Interviewer: The starting design is a nanobody against a RapZ C-terminal domain-containing protein from Streptomyces, possibly just one domain of it.

The target sequence is: MTTITITSFGTGHADAPQSANPVVVDTQPLRNPPEDPAVRARMTQMTGLDRDVAFYVMTTPGAERLVEDALLAVYDRLITQPDTDIDVHVSCTGGRHRSVAVSEELASRLRALDAVTADVQVVHRHIDRPILPSTREGNA

The starting nanobody is: QVQLVESGGGLVRTGGSLRLSCAASGSISGRYAVKWYRQAPGLQREWIATITSLGVKQYASSVEGRFTGSRENEETVYLYLNNLEPEDTAVYYCEVLILLTIRSYWGQGTQVTVSS

How does it sit?

Designer: It lies against a mostly helical surface. With each chain numbered sequentially, the binder's CDR1 meets the target around E68 and D69, CDR2 covers L72 through I79, and CDR3 reaches across L71 toward R109 and L113. Every structure here, and every verdict on whether binding rises, falls or holds, comes from computation rather than measurement.

Interviewer: With that as the baseline, take G to A at position 30, in the binder's CDR1.

Designer: G30 only grazes the target's E68. The variant ranks worse, and no reliable bound arrangement emerges. The added methyl group may restrict the loop while offering nothing to the nearby acid.

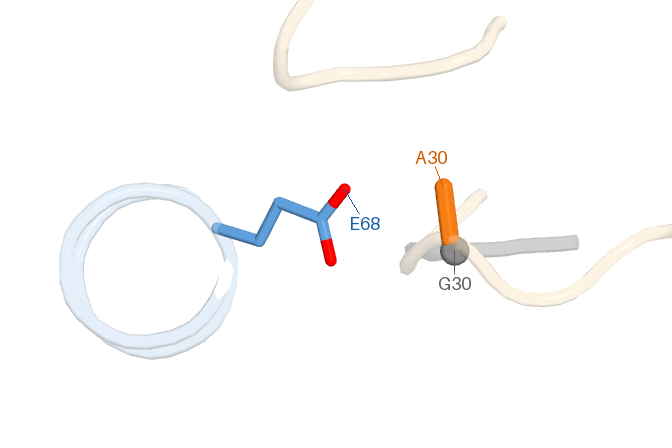
G to A at position 30 beside the target's E68, with the old side chain gray, the new one orange and target residues blue. Here and below, any dashes link polar atoms that lie close in one sampled model; only those that persist from model to model count as bonds in the text.

Interviewer: What about K to R at position 35?

Designer: The binder's K35 makes marginal contact with the target's Y75. With arginine, the design is expected to be a far weaker binder, and its placement is uncertain. The charge is unchanged, so the broader tip may be the trouble, though so faint a contact explains little.

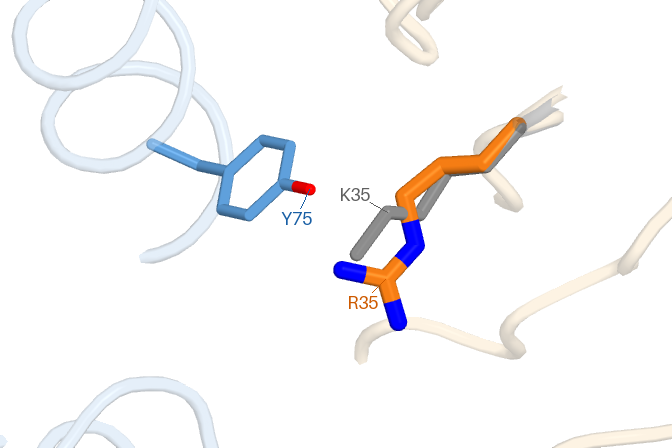
K to R at position 35 near the target's Y75, with the variant laid onto the earlier design's pose.

Interviewer: And G to S at position 30?

Designer: This replaces the same glycine at the edge of the target's E68. The variant ranks about the same, so the baseline stays. S30 hydrogen-bonds to E68, and the binder's S29 gains a backbone hydrogen bond with the target's R65. Those bonds may offset a cost of losing glycine that alanine cannot repay.

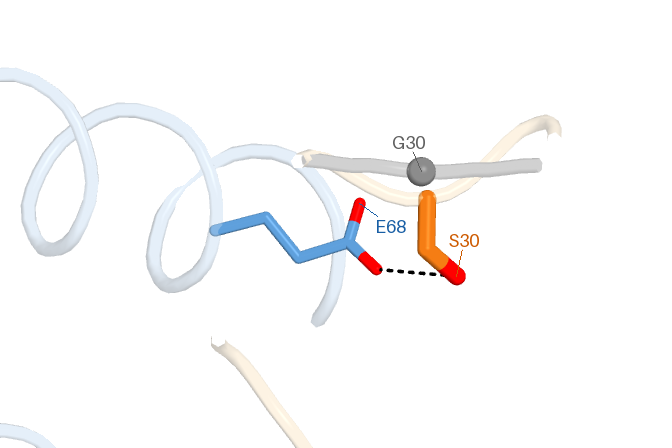
G to S at position 30, shown with the target's E68.

Interviewer: In CDR3, what does L to V at position 99 do?

Designer: The binder's L99 nestles among the target's L71, L72, Y75 and L113. Valine ranks far worse, with no dependable docking. It is shorter and branches nearer the backbone, so it probably cannot fill this hydrophobic patch.

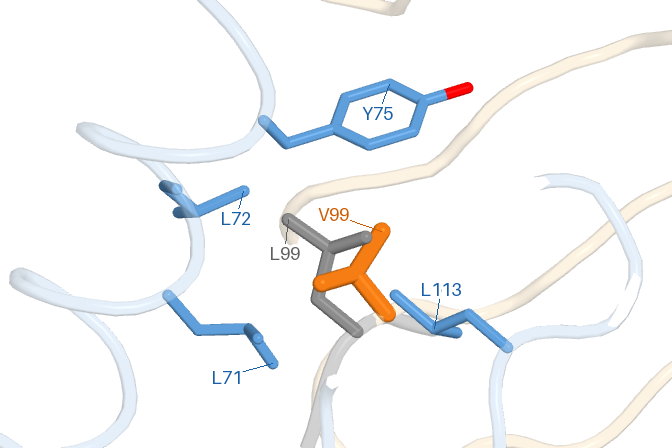
L to V at position 99 among the target's L71, L72, Y75 and L113.

Interviewer: How about S to Y at position 53, in CDR2?

Designer: S53 just brushes the target's L72. The variant is expected to be a much weaker binder, and the model cannot place it with confidence. There may be no room for a ring so near the helix.

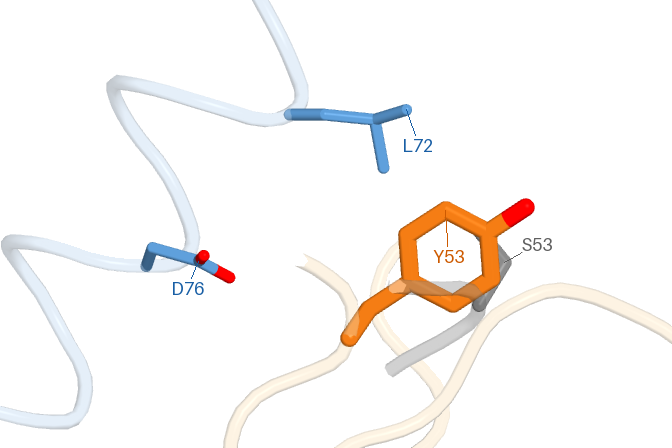
S to Y at position 53, with the target's L72 and D76.

Interviewer: And V to Y at position 56?

Designer: The binder's V56 rests against the target's D76 and I79. This one ranks far worse and has no trustworthy pose. Tyrosine is plausibly too bulky for the space valine occupies.

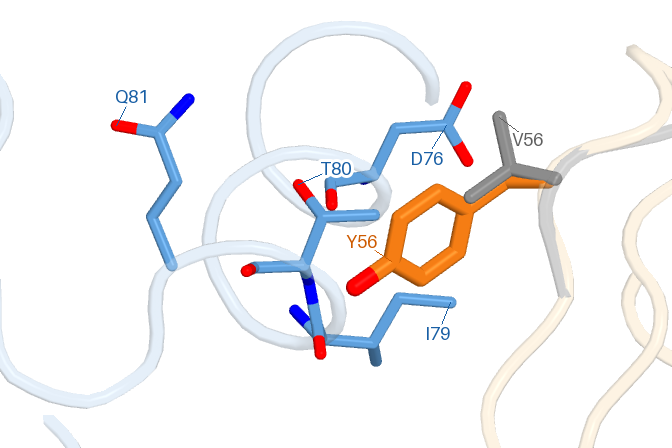
V to Y at position 56 near the target's D76, I79, T80 and Q81, with the variant laid onto the earlier design's pose.

Interviewer: What happens with S to I at position 53?

Designer: Again the starting point is serine's light touch on the target's L72. Isoleucine ranks far worse too, leaving the complex ill defined. Since both a ring and a branched chain fare badly, this position likely needs something small, and perhaps polar.

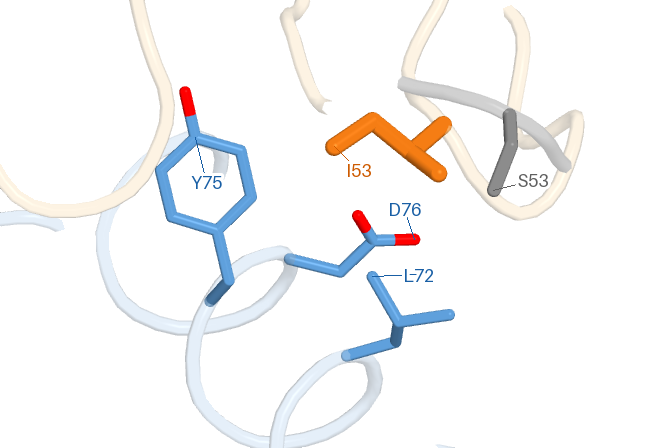
S to I at position 53 beside the target's L72, Y75 and D76.

Interviewer: Consider L to K at position 100.

Designer: The binder's L100 lies against the target's E64, V67, E68 and R109, with a backbone hydrogen bond to R109. The variant is expected to be a weaker binder, and its pose is doubtful. Lysine could in principle pair with the glutamates, but it brings positive charge near R109 and probably packs less snugly.

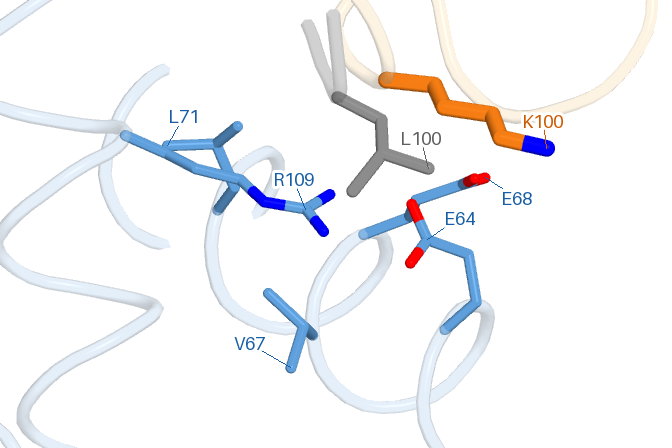
L to K at position 100 among the target's E64, V67, E68, L71 and R109.

Interviewer: What of R to N at position 31?

Designer: The binder's R31 forms a salt bridge with the target's D69 and leans on E68 and L72, although it sits near the similarly charged R65. Asparagine ranks far worse, with no convincing complex. Losing both reach and charge presumably outweighs any relief from repulsion.

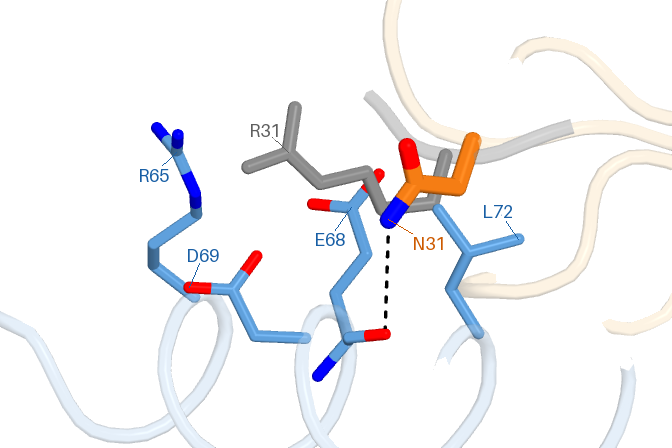
R to N at position 31, with the target's R65, E68, D69 and L72.

Interviewer: And I to L at position 102?

Designer: I102, in CDR3, contacts the target's R109, A112 and L113, where a helix gives way to a loop. Leucine is expected to make a far weaker binder, and no firm pose results. The two are isomers, so shape may matter, but the contacts don't explain the size of the drop.

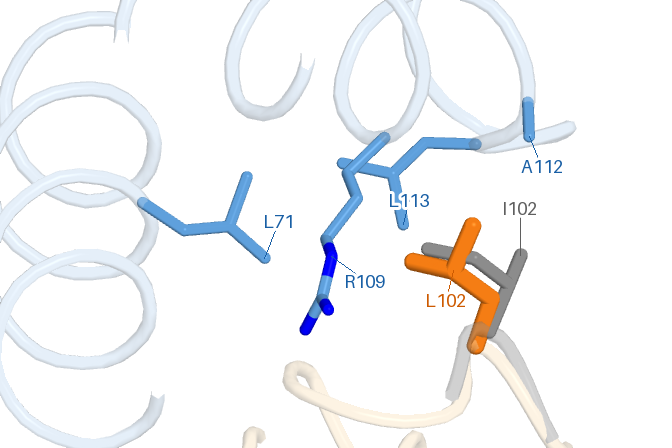
I to L at position 102 near the target's L71, R109, A112 and L113.

Interviewer: How does Q to I at position 58 fare?

Designer: The binder's Q58 sits against the target's I79. The replacement ranks far worse, and where the nanobody settles is unclear. Pairing isoleucines sounds reasonable, but glutamine's length and flexibility may suit this spot in a way a stiff branch does not.

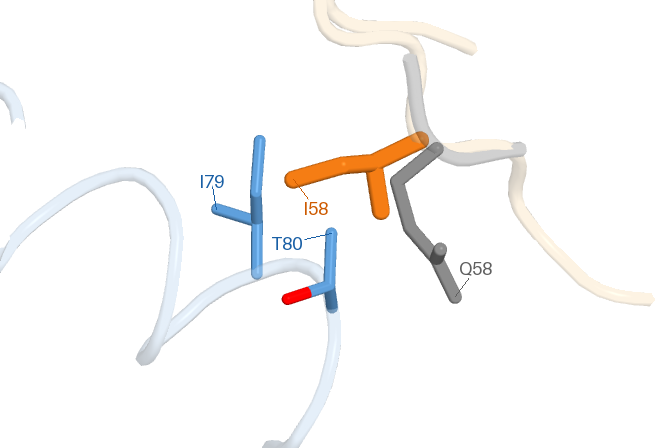
Q to I at position 58 near the target's I79 and T80, with the variant laid onto the earlier design's pose.

Interviewer: What about I to N at position 102?

Designer: That is the isoleucine against the target's R109, A112 and L113. The variant is expected to be a far stronger binder and becomes the baseline. N102 still touches A112 and L113, and hydrogen-bonds to the backbone of A112 and D114, as well as to D114's side chain. Helix ends often expose unpaired backbone groups, which an amide can satisfy and neither isoleucine nor leucine can. That likely accounts for the gain.

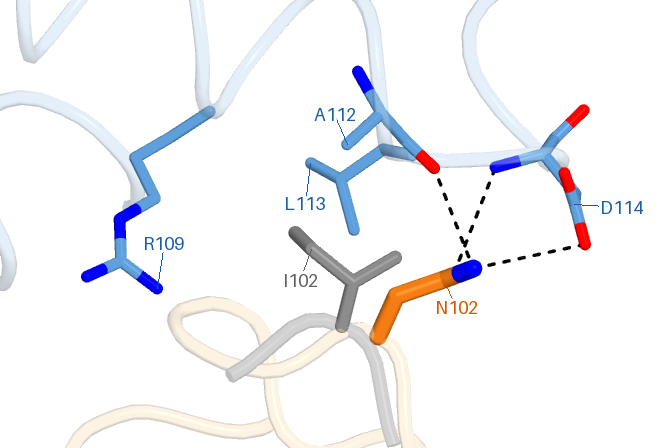
I to N at position 102, with the target's R109, A112, L113 and D114.

Interviewer: From that baseline, take V to N at position 56.

Designer: Here the binder's V56 rests only on the target's D76. Asparagine ranks better and is carried forward. It hydrogen-bonds to D76 and fits against both D76 and T80. Elsewhere, the binder's R31 picks up contact with the target's R65, and the binder's L97 with L113. Unlike tyrosine, asparagine offers a hydrogen-bond donor at roughly valine's size, which seems to suit this acid.

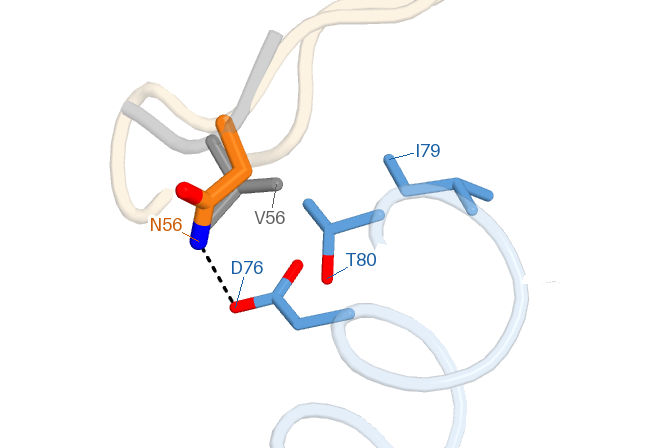
V to N at position 56 beside the target's D76, I79 and T80.

Interviewer: And L to Y at position 97?

Designer: L97, in CDR3, leans on the target's L113. The variant ranks worse, so leucine stays. Y97 keeps that contact and adds a hydrogen bond to the backbone of the target's D114, but the binder's L99 loses touch with L113. The ring may disturb neighboring packing that is worth more than the new bond.

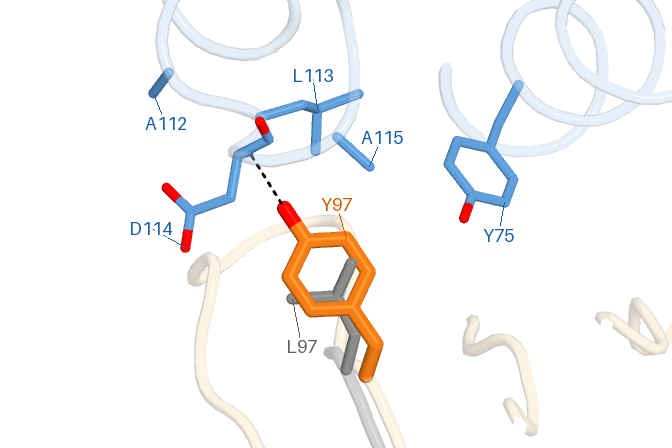
L to Y at position 97 near the target's Y75, A112, L113, D114 and A115.

Interviewer: What does L to N at position 54 do?

Designer: L54, in CDR2, lies against the target's L72. The result is expected to be a stronger binder, and it is the new baseline. N54 preserves the L72 contact and adds a hydrogen bond to the target's D76, while the binder's N102 loses hydrogen bonding to D114. Another donor for D76, with packing retained, apparently outweighs that loss.

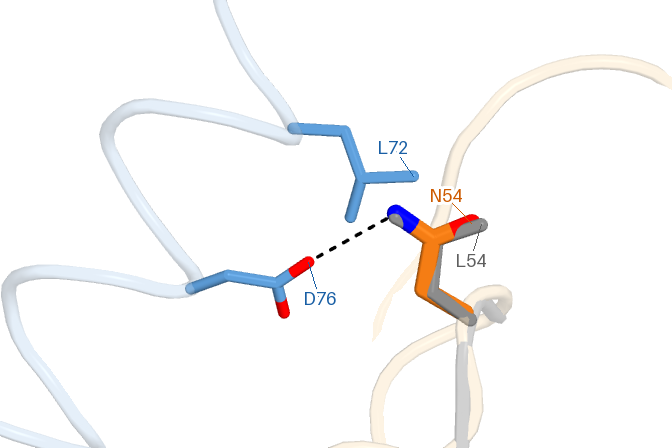
L to N at position 54, with the target's L72 and D76.

Interviewer: How about R to L at position 31?

Designer: The binder's R31 now touches the target's R65, E68 and L72 and still holds the salt bridge to D69. Leucine ranks far worse and is not kept. L31 contacts E68, L71, L72 and L113, but the salt bridge is gone. The binder's T52 also loses its hydrogen bond and packing with the target's D76, and N56 its packing there. Together with the asparagine result, this suggests that arginine's long, charged side chain helps position the whole nanobody.

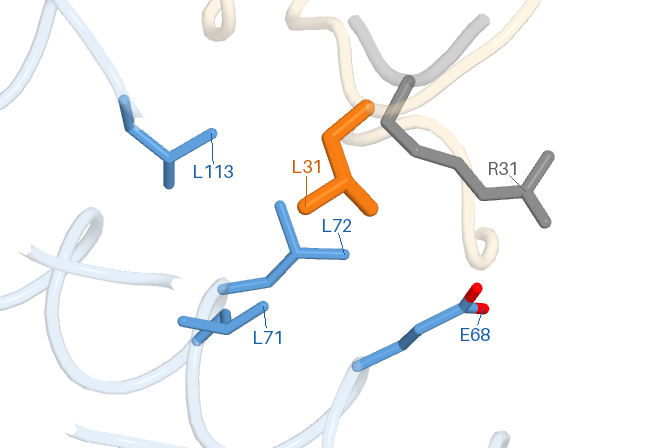
R to L at position 31 near the target's E68, L71, L72 and L113, with the old binder laid onto the new pose.

Interviewer: And L to A at position 97?

Designer: This is again the leucine resting on the target's L113. With alanine the design is expected to be a far weaker binder, and it finds no well-supported pose. Alanine is probably too short to reach, while tyrosine appears too large.

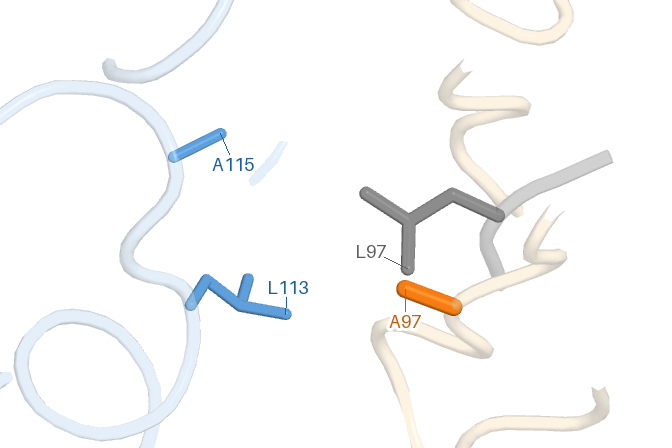
L to A at position 97 near the target's L113 and A115.

Interviewer: Which design comes out best overall?

Designer: The one carrying I to N at position 102, V to N at position 56 and L to N at position 54. It ranks far better than the start, and its interface is predicted with confidence.

Its sequence is: QVQLVESGGGLVRTGGSLRLSCAASGSISGRYAVKWYRQAPGLQREWIATITSNGNKQYASSVEGRFTGSRENEETVYLYLNNLEPEDTAVYYCEVLILLTNRSYWGQGTQVTVSS

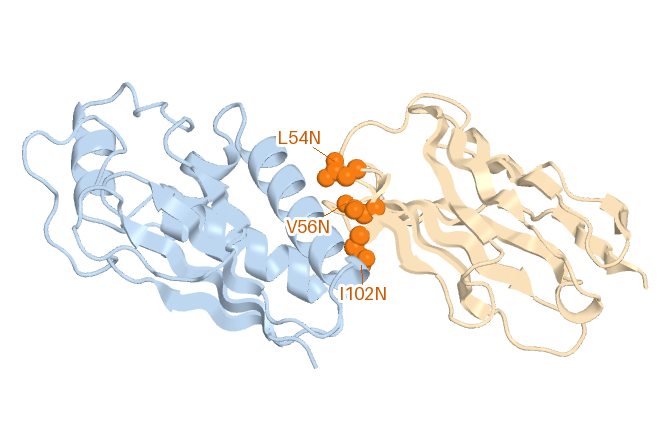
The whole final complex, with the target pale blue, the binder pale orange and the side chains that differ from the start as orange spheres.

Interviewer: So what does this target want from a binder?

Designer: The predictions favor a hydrophobic center bordered by well-placed polar groups. In the center, the binder's L99 fills the patch formed by the target's L71, L72, Y75 and L113, flanked by L97 and L100, with A33 against Y75. Leucine is preferred to every alternative tried at 97, 99 and 100.

Around that center, the target's D76 favors compact hydrogen-bond donors, supplied by the binder's T52, N54 and N56. The backbone at the target's A112 suits asparagine at binder position 102, and the target's D69 calls for arginine at 31.

The predictions disfavor bulk at binder positions 53 and 56, shortening or enlarging L97, shortening L99, lysine at 100, and removing the charge at 31. Position 30 accepts glycine or serine more readily than alanine, and K35 and Q58 are best left alone on this evidence. Even conservative swaps can be costly, and a new hydrogen bond seems to help most when the central packing survives.